Researcher: The target is the bacterial lasso peptide biosynthesis B2 protein: MDNAMDAPTTPLPMTTKLRIAARVWLSFLRVVLRDPREPLPQFVARLGRVAPQRTERIAPIRLKGAVLRILRLGPWRPTCLANALVLYRLLHEQGDPAELVIGLPLAARDHQAHAWVELDGQDLGPFPGRQHSALARFS

The starting nanobody, numbered sequentially rather than by an antibody scheme, is: QVQLQESGGGLVQAGGSLRLSCKASGITGSFDAMTWYRQAPGKERELVALITSDGDTKTVDSVKGRFTISRDNVQNTVYLEMNNLKPEDTAVYYCNALDFNIFESYWGQGTQVTVSS

This is the structural model for those sequences.
Amino acid sequence: MDNAMDAPTTPLPMTTKLRIAARVWLSFLRVVLRDPREPLPQFVARLGRVAPQRTERIAPIRLKGAVLRILRLGPWRPTCLANALVLYRLLHEQGDPAELVIGLPLAARDHQAHAWVELDGQDLGPFPGRQHSALARFS
Amino acid sequence: QVQLQESGGGLVQAGGSLRLSCKASGITGSFDAMTWYRQAPGKERELVALITSDGDTKTVDSVKGRFTISRDNVQNTVYLEMNNLKPEDTAVYYCNALDFNIFESYWGQGTQVTVSS
């Protein structure tokens, strides 16, 4: 249940939704076409060096929802890292100085590093890191 | 292929000390983070301590002040110094290493630590 029904006074115009979708897919292409020889911290820094867009700023929680919905439409299942990097880029495009956080699970059965985005100390996910111990933050 | 080899486990009396080692091989550099987990019988594998390539460390509260994690970047080896051991520290201890560039982690086979009362 991730409709915009919990904010009925601020539905996004169709043109804004289409622009967000284009930005999500373009950012996703940047992530999947990343040169694997480039260290992740350098890639994250480069991904965040973008001139702020002149369009109206969108609440970060709404961008989070959009990233999750739009990336789910493709025929693949993007990793937590890919989802986080796309959200990170979109936030930086609107001048929000987000950080990418990598953490390890506090308790593990089969497990694995996790990545999420923080802005002003708030965990924006898109897949939250609350069951993880933060290792590193990049921006 | 990356391999992690743990050593240093064994049987020790309560109040005793052990030093665990985890040597990584099959890589072209050092890992961004190396971590010790432990799994007691019937429990989930839980984080114990971690160390980053910059030398920053974190330990869980239950072992704080008793366990110290360190690393040798030249030998790609991480150590866990365990002091004042208690029977509740009895577990299989696993090493984990994380490579940020490919966002992959690797596990060792585990080493048994048994603390008798």

Modeller: Every structure and outcome here comes from a prediction model's assessment of the interface, with nothing measured in a lab.

Researcher: What does N96Y+L98F do in the binder's CDR3?

Modeller: It scores above the starting design and becomes the parent. Tyr96 packs on target Leu104, which asparagine only grazed, and hydrogen-bonds to the target's Ala113 backbone. Leu98 reached only Ala113, whereas Phe98 also covers target Ile102 and Leu104. Larger rings plausibly fill this hydrophobic strand surface better, though neither mutation is tested alone.

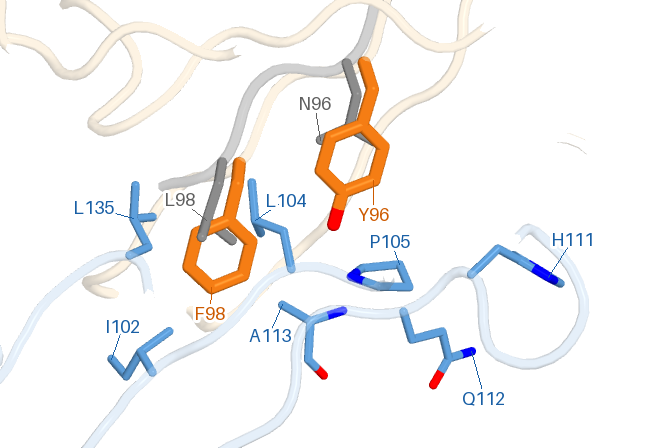
N96Y+L98F near target Ile102, Leu104 and Ala113, with old side chains gray, new ones orange and target residues blue. Dashes in these pictures mark polar contacts in a single prediction; the discussion ignores those that don't recur across predictions.

Researcher: What about T35Q+F98Y?

Modeller: It scores far below the parent, with no reliable pose. Thr35 in CDR1 only skimmed target Leu104, while Phe98 lay against several nonpolar side chains. Either a longer polar residue at 35 or a buried hydroxyl at 98 could be costly.

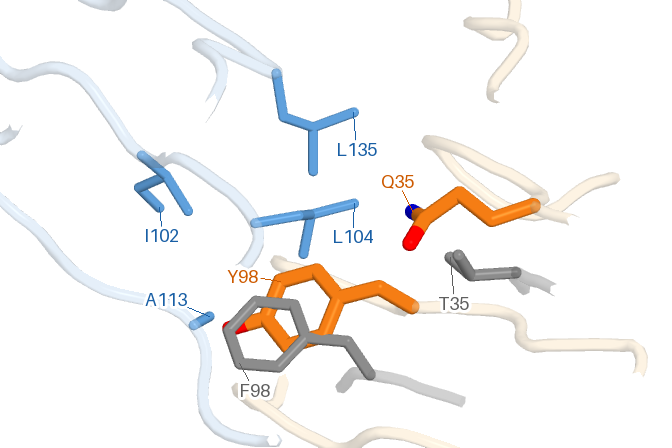
T35Q+F98Y beside target Ile102 and Leu104.

Researcher: And N101D+F103I, both in CDR3?

Modeller: The calculation strongly disfavors it and cannot place the binder confidently. Asn101 hydrogen-bonded to target Arg34 through its backbone, and to the target's Leu40 backbone. Phe103 nestled among target Cys80, Leu81, Ile102 and Ala113 to Ala115. Aspartate lacks asparagine's side-chain donor, and isoleucine may underfill the ring's space.

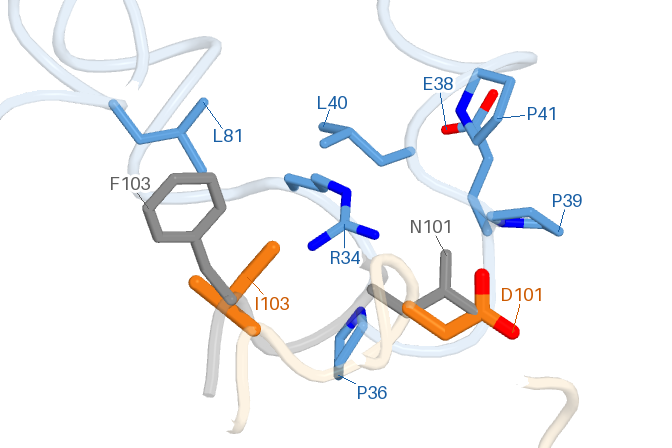
N101D+F103I near target Arg34, Leu40 and Leu81.

Researcher: How does A33K+T35F fare in CDR1?

Modeller: It underperforms in silico. Lys33 keeps alanine's contact with target Leu135 and adds a backbone hydrogen bond there, while Phe35 packs on target Leu104 and Leu135. However, binder Leu50 loses its packing, and binder Lys58 and Asn101 each lose a hydrogen bond. The added bulk may displace existing contacts.

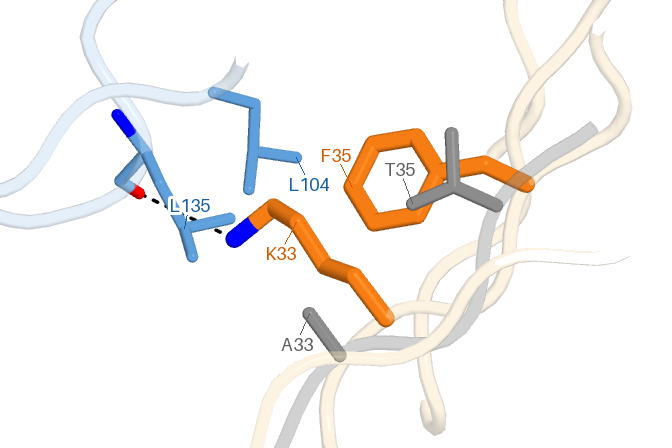
A33K+T35F beside target Leu104 and Leu135.

Researcher: What happens with L50G+S105Y?

Modeller: It scores below the parent. Glycine at 50 in CDR2 gives up leucine's packing on target Leu135. Tyr105 in CDR3 rests on target Gln112, which serine hardly reached, but binder Phe98 slips off target Leu104. The lost hydrophobic contacts may outweigh the gains.

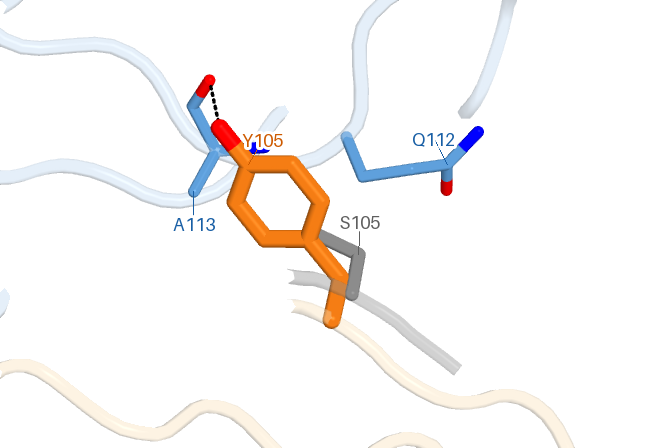
S105Y beside target Gln112 and Ala113.

Researcher: And Y96R+F103S?

Modeller: It falls far below the parent, without a dependable pose. The rings that met target Leu104 and the site around target Leu81 both disappear. A charged arginine and a small polar serine seem poor replacements on such nonpolar surfaces.

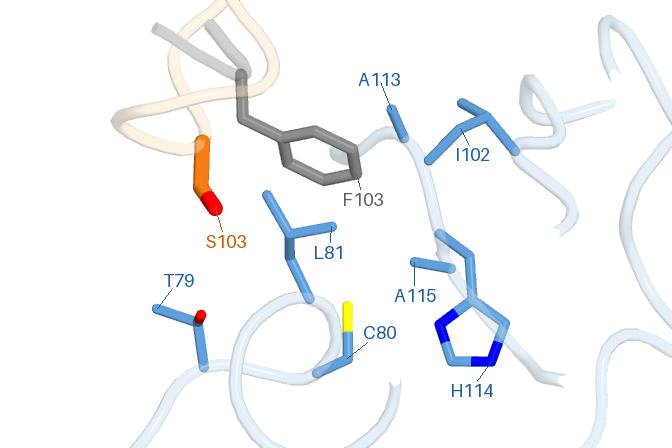
F103S among target Cys80, Leu81 and Ile102.

Researcher: What of Y96N+F100M?

Modeller: It outperforms the parent in silico and replaces it. The restored Asn96 makes no steady contact, so tyrosine's packing and hydrogen bond are dispensable in this combination. Met100 in CDR3 keeps target Ile102 and Phe138, trading Leu135 and Ala136 for the helical Leu40 and Pro41. Binder Phe98 takes over Leu135 from binder Leu50. A flexible methionine may settle better between helix and strands, though the credit is shared.

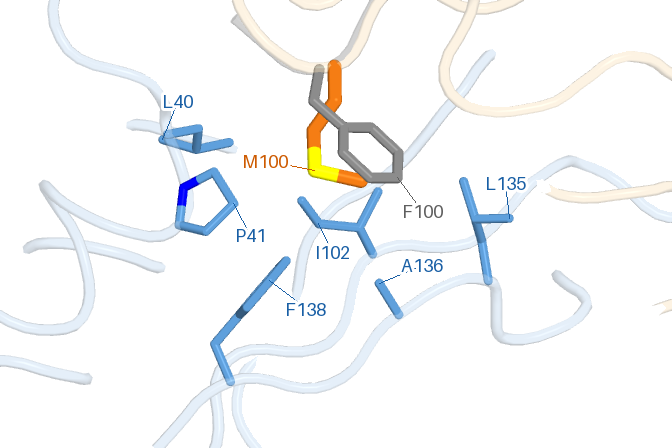
F100M among target Leu40, Pro41, Ile102 and Phe138.

Researcher: How about T52A+F98I?

Modeller: The calculation heavily disfavors it, leaving the pose uncertain. Thr52 in CDR2 and Phe98 both packed on target Leu135. Alanine is shorter, and branched isoleucine probably cannot span from there to target Ala113 as the ring did.

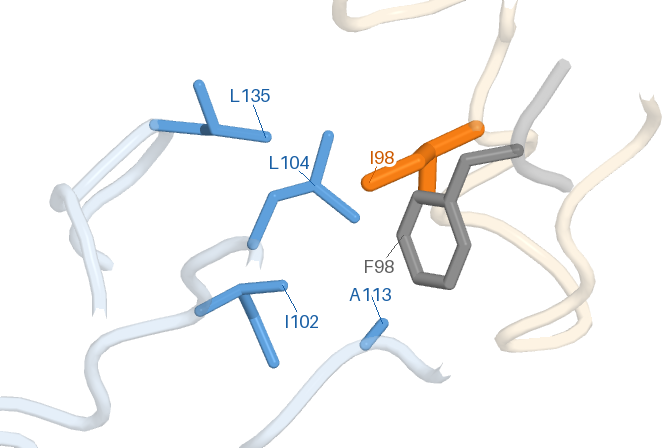
F98I among target Ile102, Leu104, Ala113 and Leu135.

Researcher: And F98S+F103L?

Modeller: It also scores far below the parent, with no trustworthy placement. Both rings shared target Ile102 and Ala113, so removing them together probably hollows out the interface. Whether leucine alone would serve at 103 stays open.

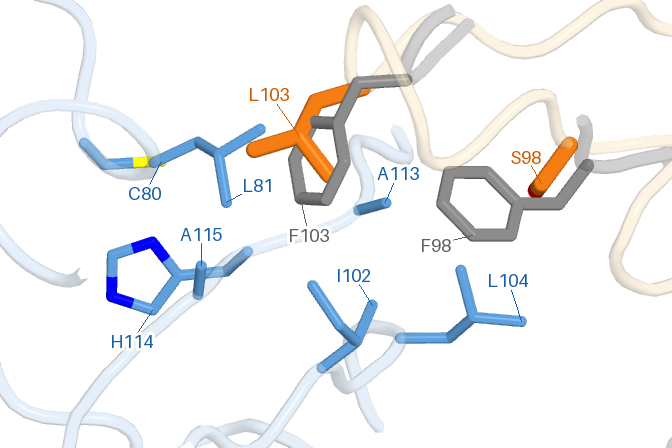
F98S+F103L near target Leu81, Ile102 and Ala113.

Researcher: What does L50Q+K58D do in CDR2?

Modeller: It underperforms the parent in silico. Gln50 only brushes the target, much as leucine does in this parent. Lys58 donated a hydrogen bond to the backbone of target Ala134, which aspartate cannot do. That is a plausible cause, although CDR3 contacts around target Leu40 also rearrange.

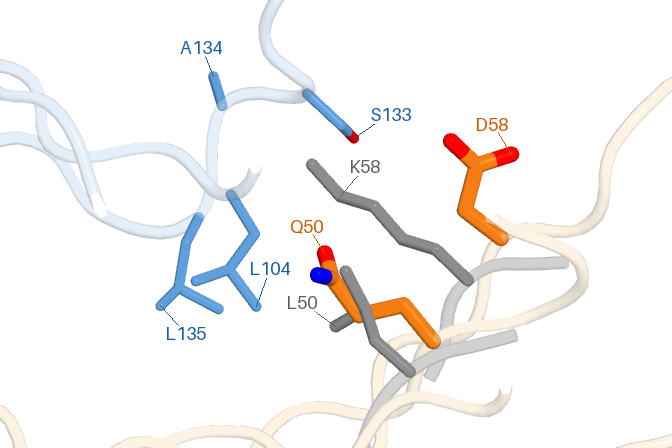
L50Q+K58D beside target Ser133, Ala134 and Leu135.

Researcher: And D32F+F98L?

Modeller: It is strongly disfavored by the calculation. Asp32 in CDR1 grazed target Leu135, and Phe32 finds no lasting contact. Leu98 keeps only target Ala113, losing Ile102, Leu104 and Leu135, while binder Met100 leaves target Leu40 and Pro41. This suggests the ring at 98 also helps position its neighbours.

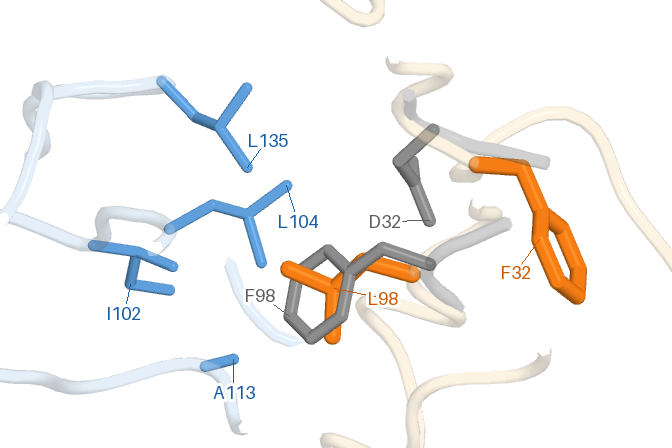
D32F+F98L near target Ile102, Leu104 and Leu135.

Researcher: What about M100Y+N101W?

Modeller: It scores below the parent. Tyr100 touches the same target residues as methionine. Trp101 swaps asparagine's hydrogen bonds for one to the target's Glu38 backbone, and packs on target Arg34, Leu40, Phe43, Leu81 and Leu85. Framework Leu47 in the binder loses its packing on target Leu106, but the contacts don't clearly explain the decline.

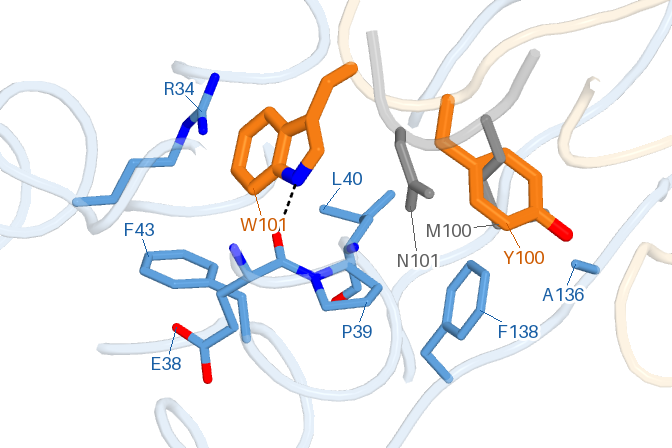
M100Y+N101W near target Arg34, Glu38, Leu40 and Phe43.

Researcher: How does F98Y+F103D do?

Modeller: It underperforms badly in silico, and no convincing pose emerges. A hydroxyl and a carboxylate replace purely hydrophobic contacts around target Ile102 and Ala113. Burying either without a polar partner is likely to be expensive.

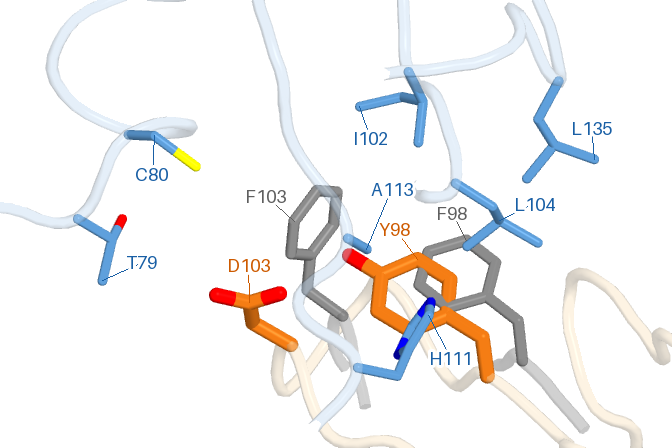
F98Y+F103D near target Cys80, Ile102 and Ala113.

Researcher: And F98S+S105R?

Modeller: It lands far below the parent, again without a reliable pose. Ser105 hardly touched target Ala113, so there was little contact to lose there. Removing the ring at 98 is the likelier problem, though arginine may contribute.

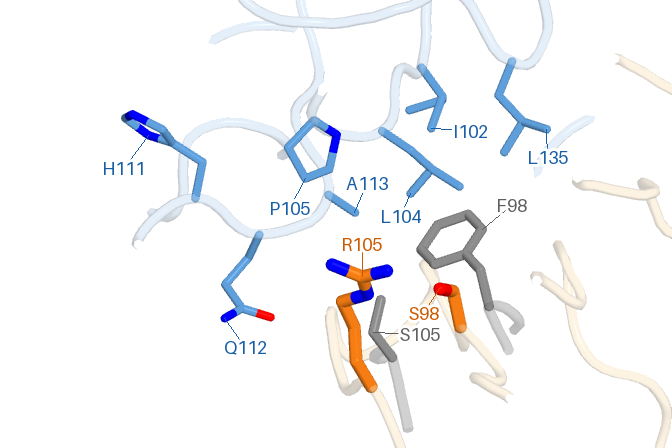
F98S+S105R near target Leu104, Gln112 and Ala113.

Researcher: What happens with A33K+S105D?

Modeller: The calculation strongly disfavors it and finds no confident placement. Charges replace Ala33, which packed on target Leu135, and Ser105, beside target Ala113. Lys33 allowed a pose earlier, with another parent and partner mutation, so Asp105 or the combination may be responsible.

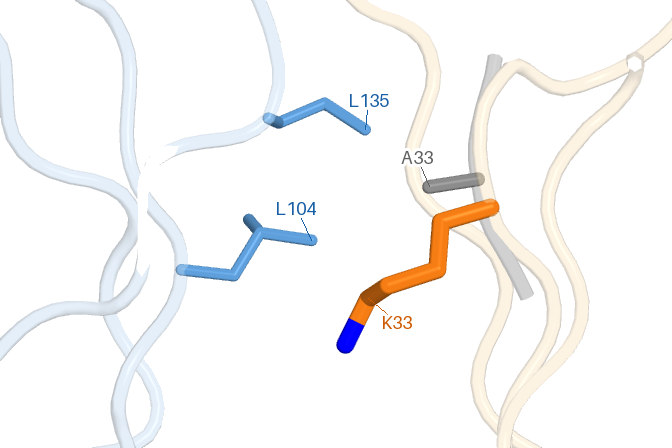
A33K beside target Leu104 and Leu135.

Researcher: And F98Y+M100Y?

Modeller: It scores far below the parent, its pose unresolved. Both original side chains packed around target Ile102. Tyr100 preserved methionine's contacts earlier, whereas every design with Tyr98 loses its pose. That points toward the hydroxyl at 98, without isolating it.

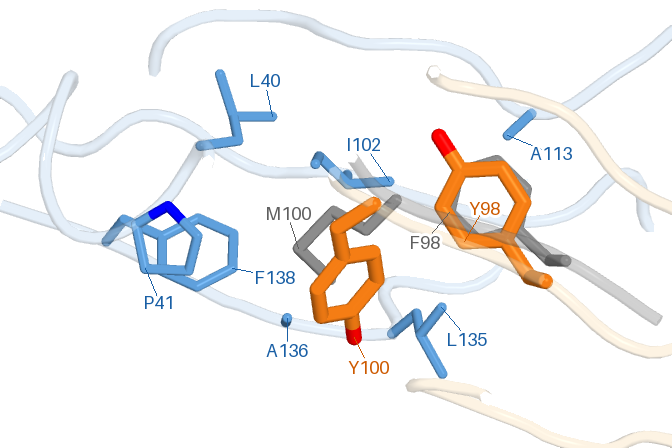
F98Y+M100Y near target Leu40, Ile102 and Phe138.

Researcher: What does D56R+S105T do?

Modeller: It is favored by the calculation and becomes the parent. Asp56 in CDR2 had no steady contact, but the longer arginine hydrogen-bonds to the backbone of target Leu135. Thr105 hydrogen-bonds to target Gln112, where serine only skimmed the neighbouring Ala113. Either bond could help by securing an edge while leaving the hydrophobic centre intact.

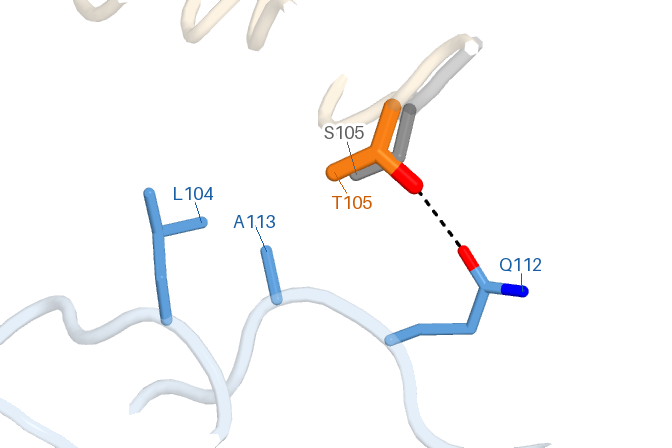
S105T beside target Gln112 and Ala113.

Researcher: Which design is best overall?

Modeller: That one, which carries D56R+L98F+F100M+S105T relative to the start. It scores far above the starting design, although its predicted interface is only moderately confident.

Its sequence is: QVQLQESGGGLVQAGGSLRLSCKASGITGSFDAMTWYRQAPGKERELVALITSDGRTKTVDSVKGRFTISRDNVQNTVYLEMNNLKPEDTAVYYCNAFDMNIFETYWGQGTQVTVSS

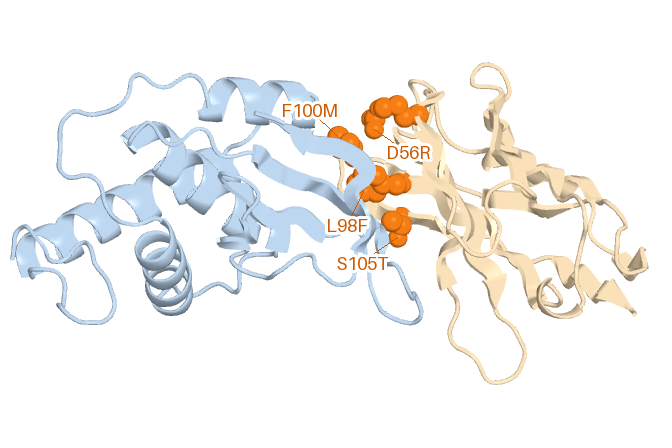
The final complex, with the target pale blue, the binder pale orange and side chains that differ from the start as orange spheres.

Researcher: So what does this target want from a binder?

Modeller: The predictions favor a hydrophobic CDR3 centre. Binder Phe98 spans target Ile102, Leu104, Ala113 and Leu135, and binder Phe103 fills the site by target Leu81 and Ala115. A flexible, nonpolar Met100 links target Leu40 and Pro41 to Ile102 and Phe138.

Around that centre, they favor hydrogen bonds, mostly to the target's backbone. Binder Asn101 meets target Leu40, binder Arg56 and Lys58 meet target Leu135 and Ala134, and binder Thr105 meets target Gln112. The binder's framework residues Tyr37, Arg45 and Leu47 hold the target's Pro105 to Ala108 stretch, although they are never varied.

The predictions disfavor designs that shrink either phenylalanine or make it polar, enlarge binder Ala33, or put aspartate at 58, 101 or 105. Extra bulk brings new contacts but often loses others. Because all mutations come in pairs, these preferences remain inferences.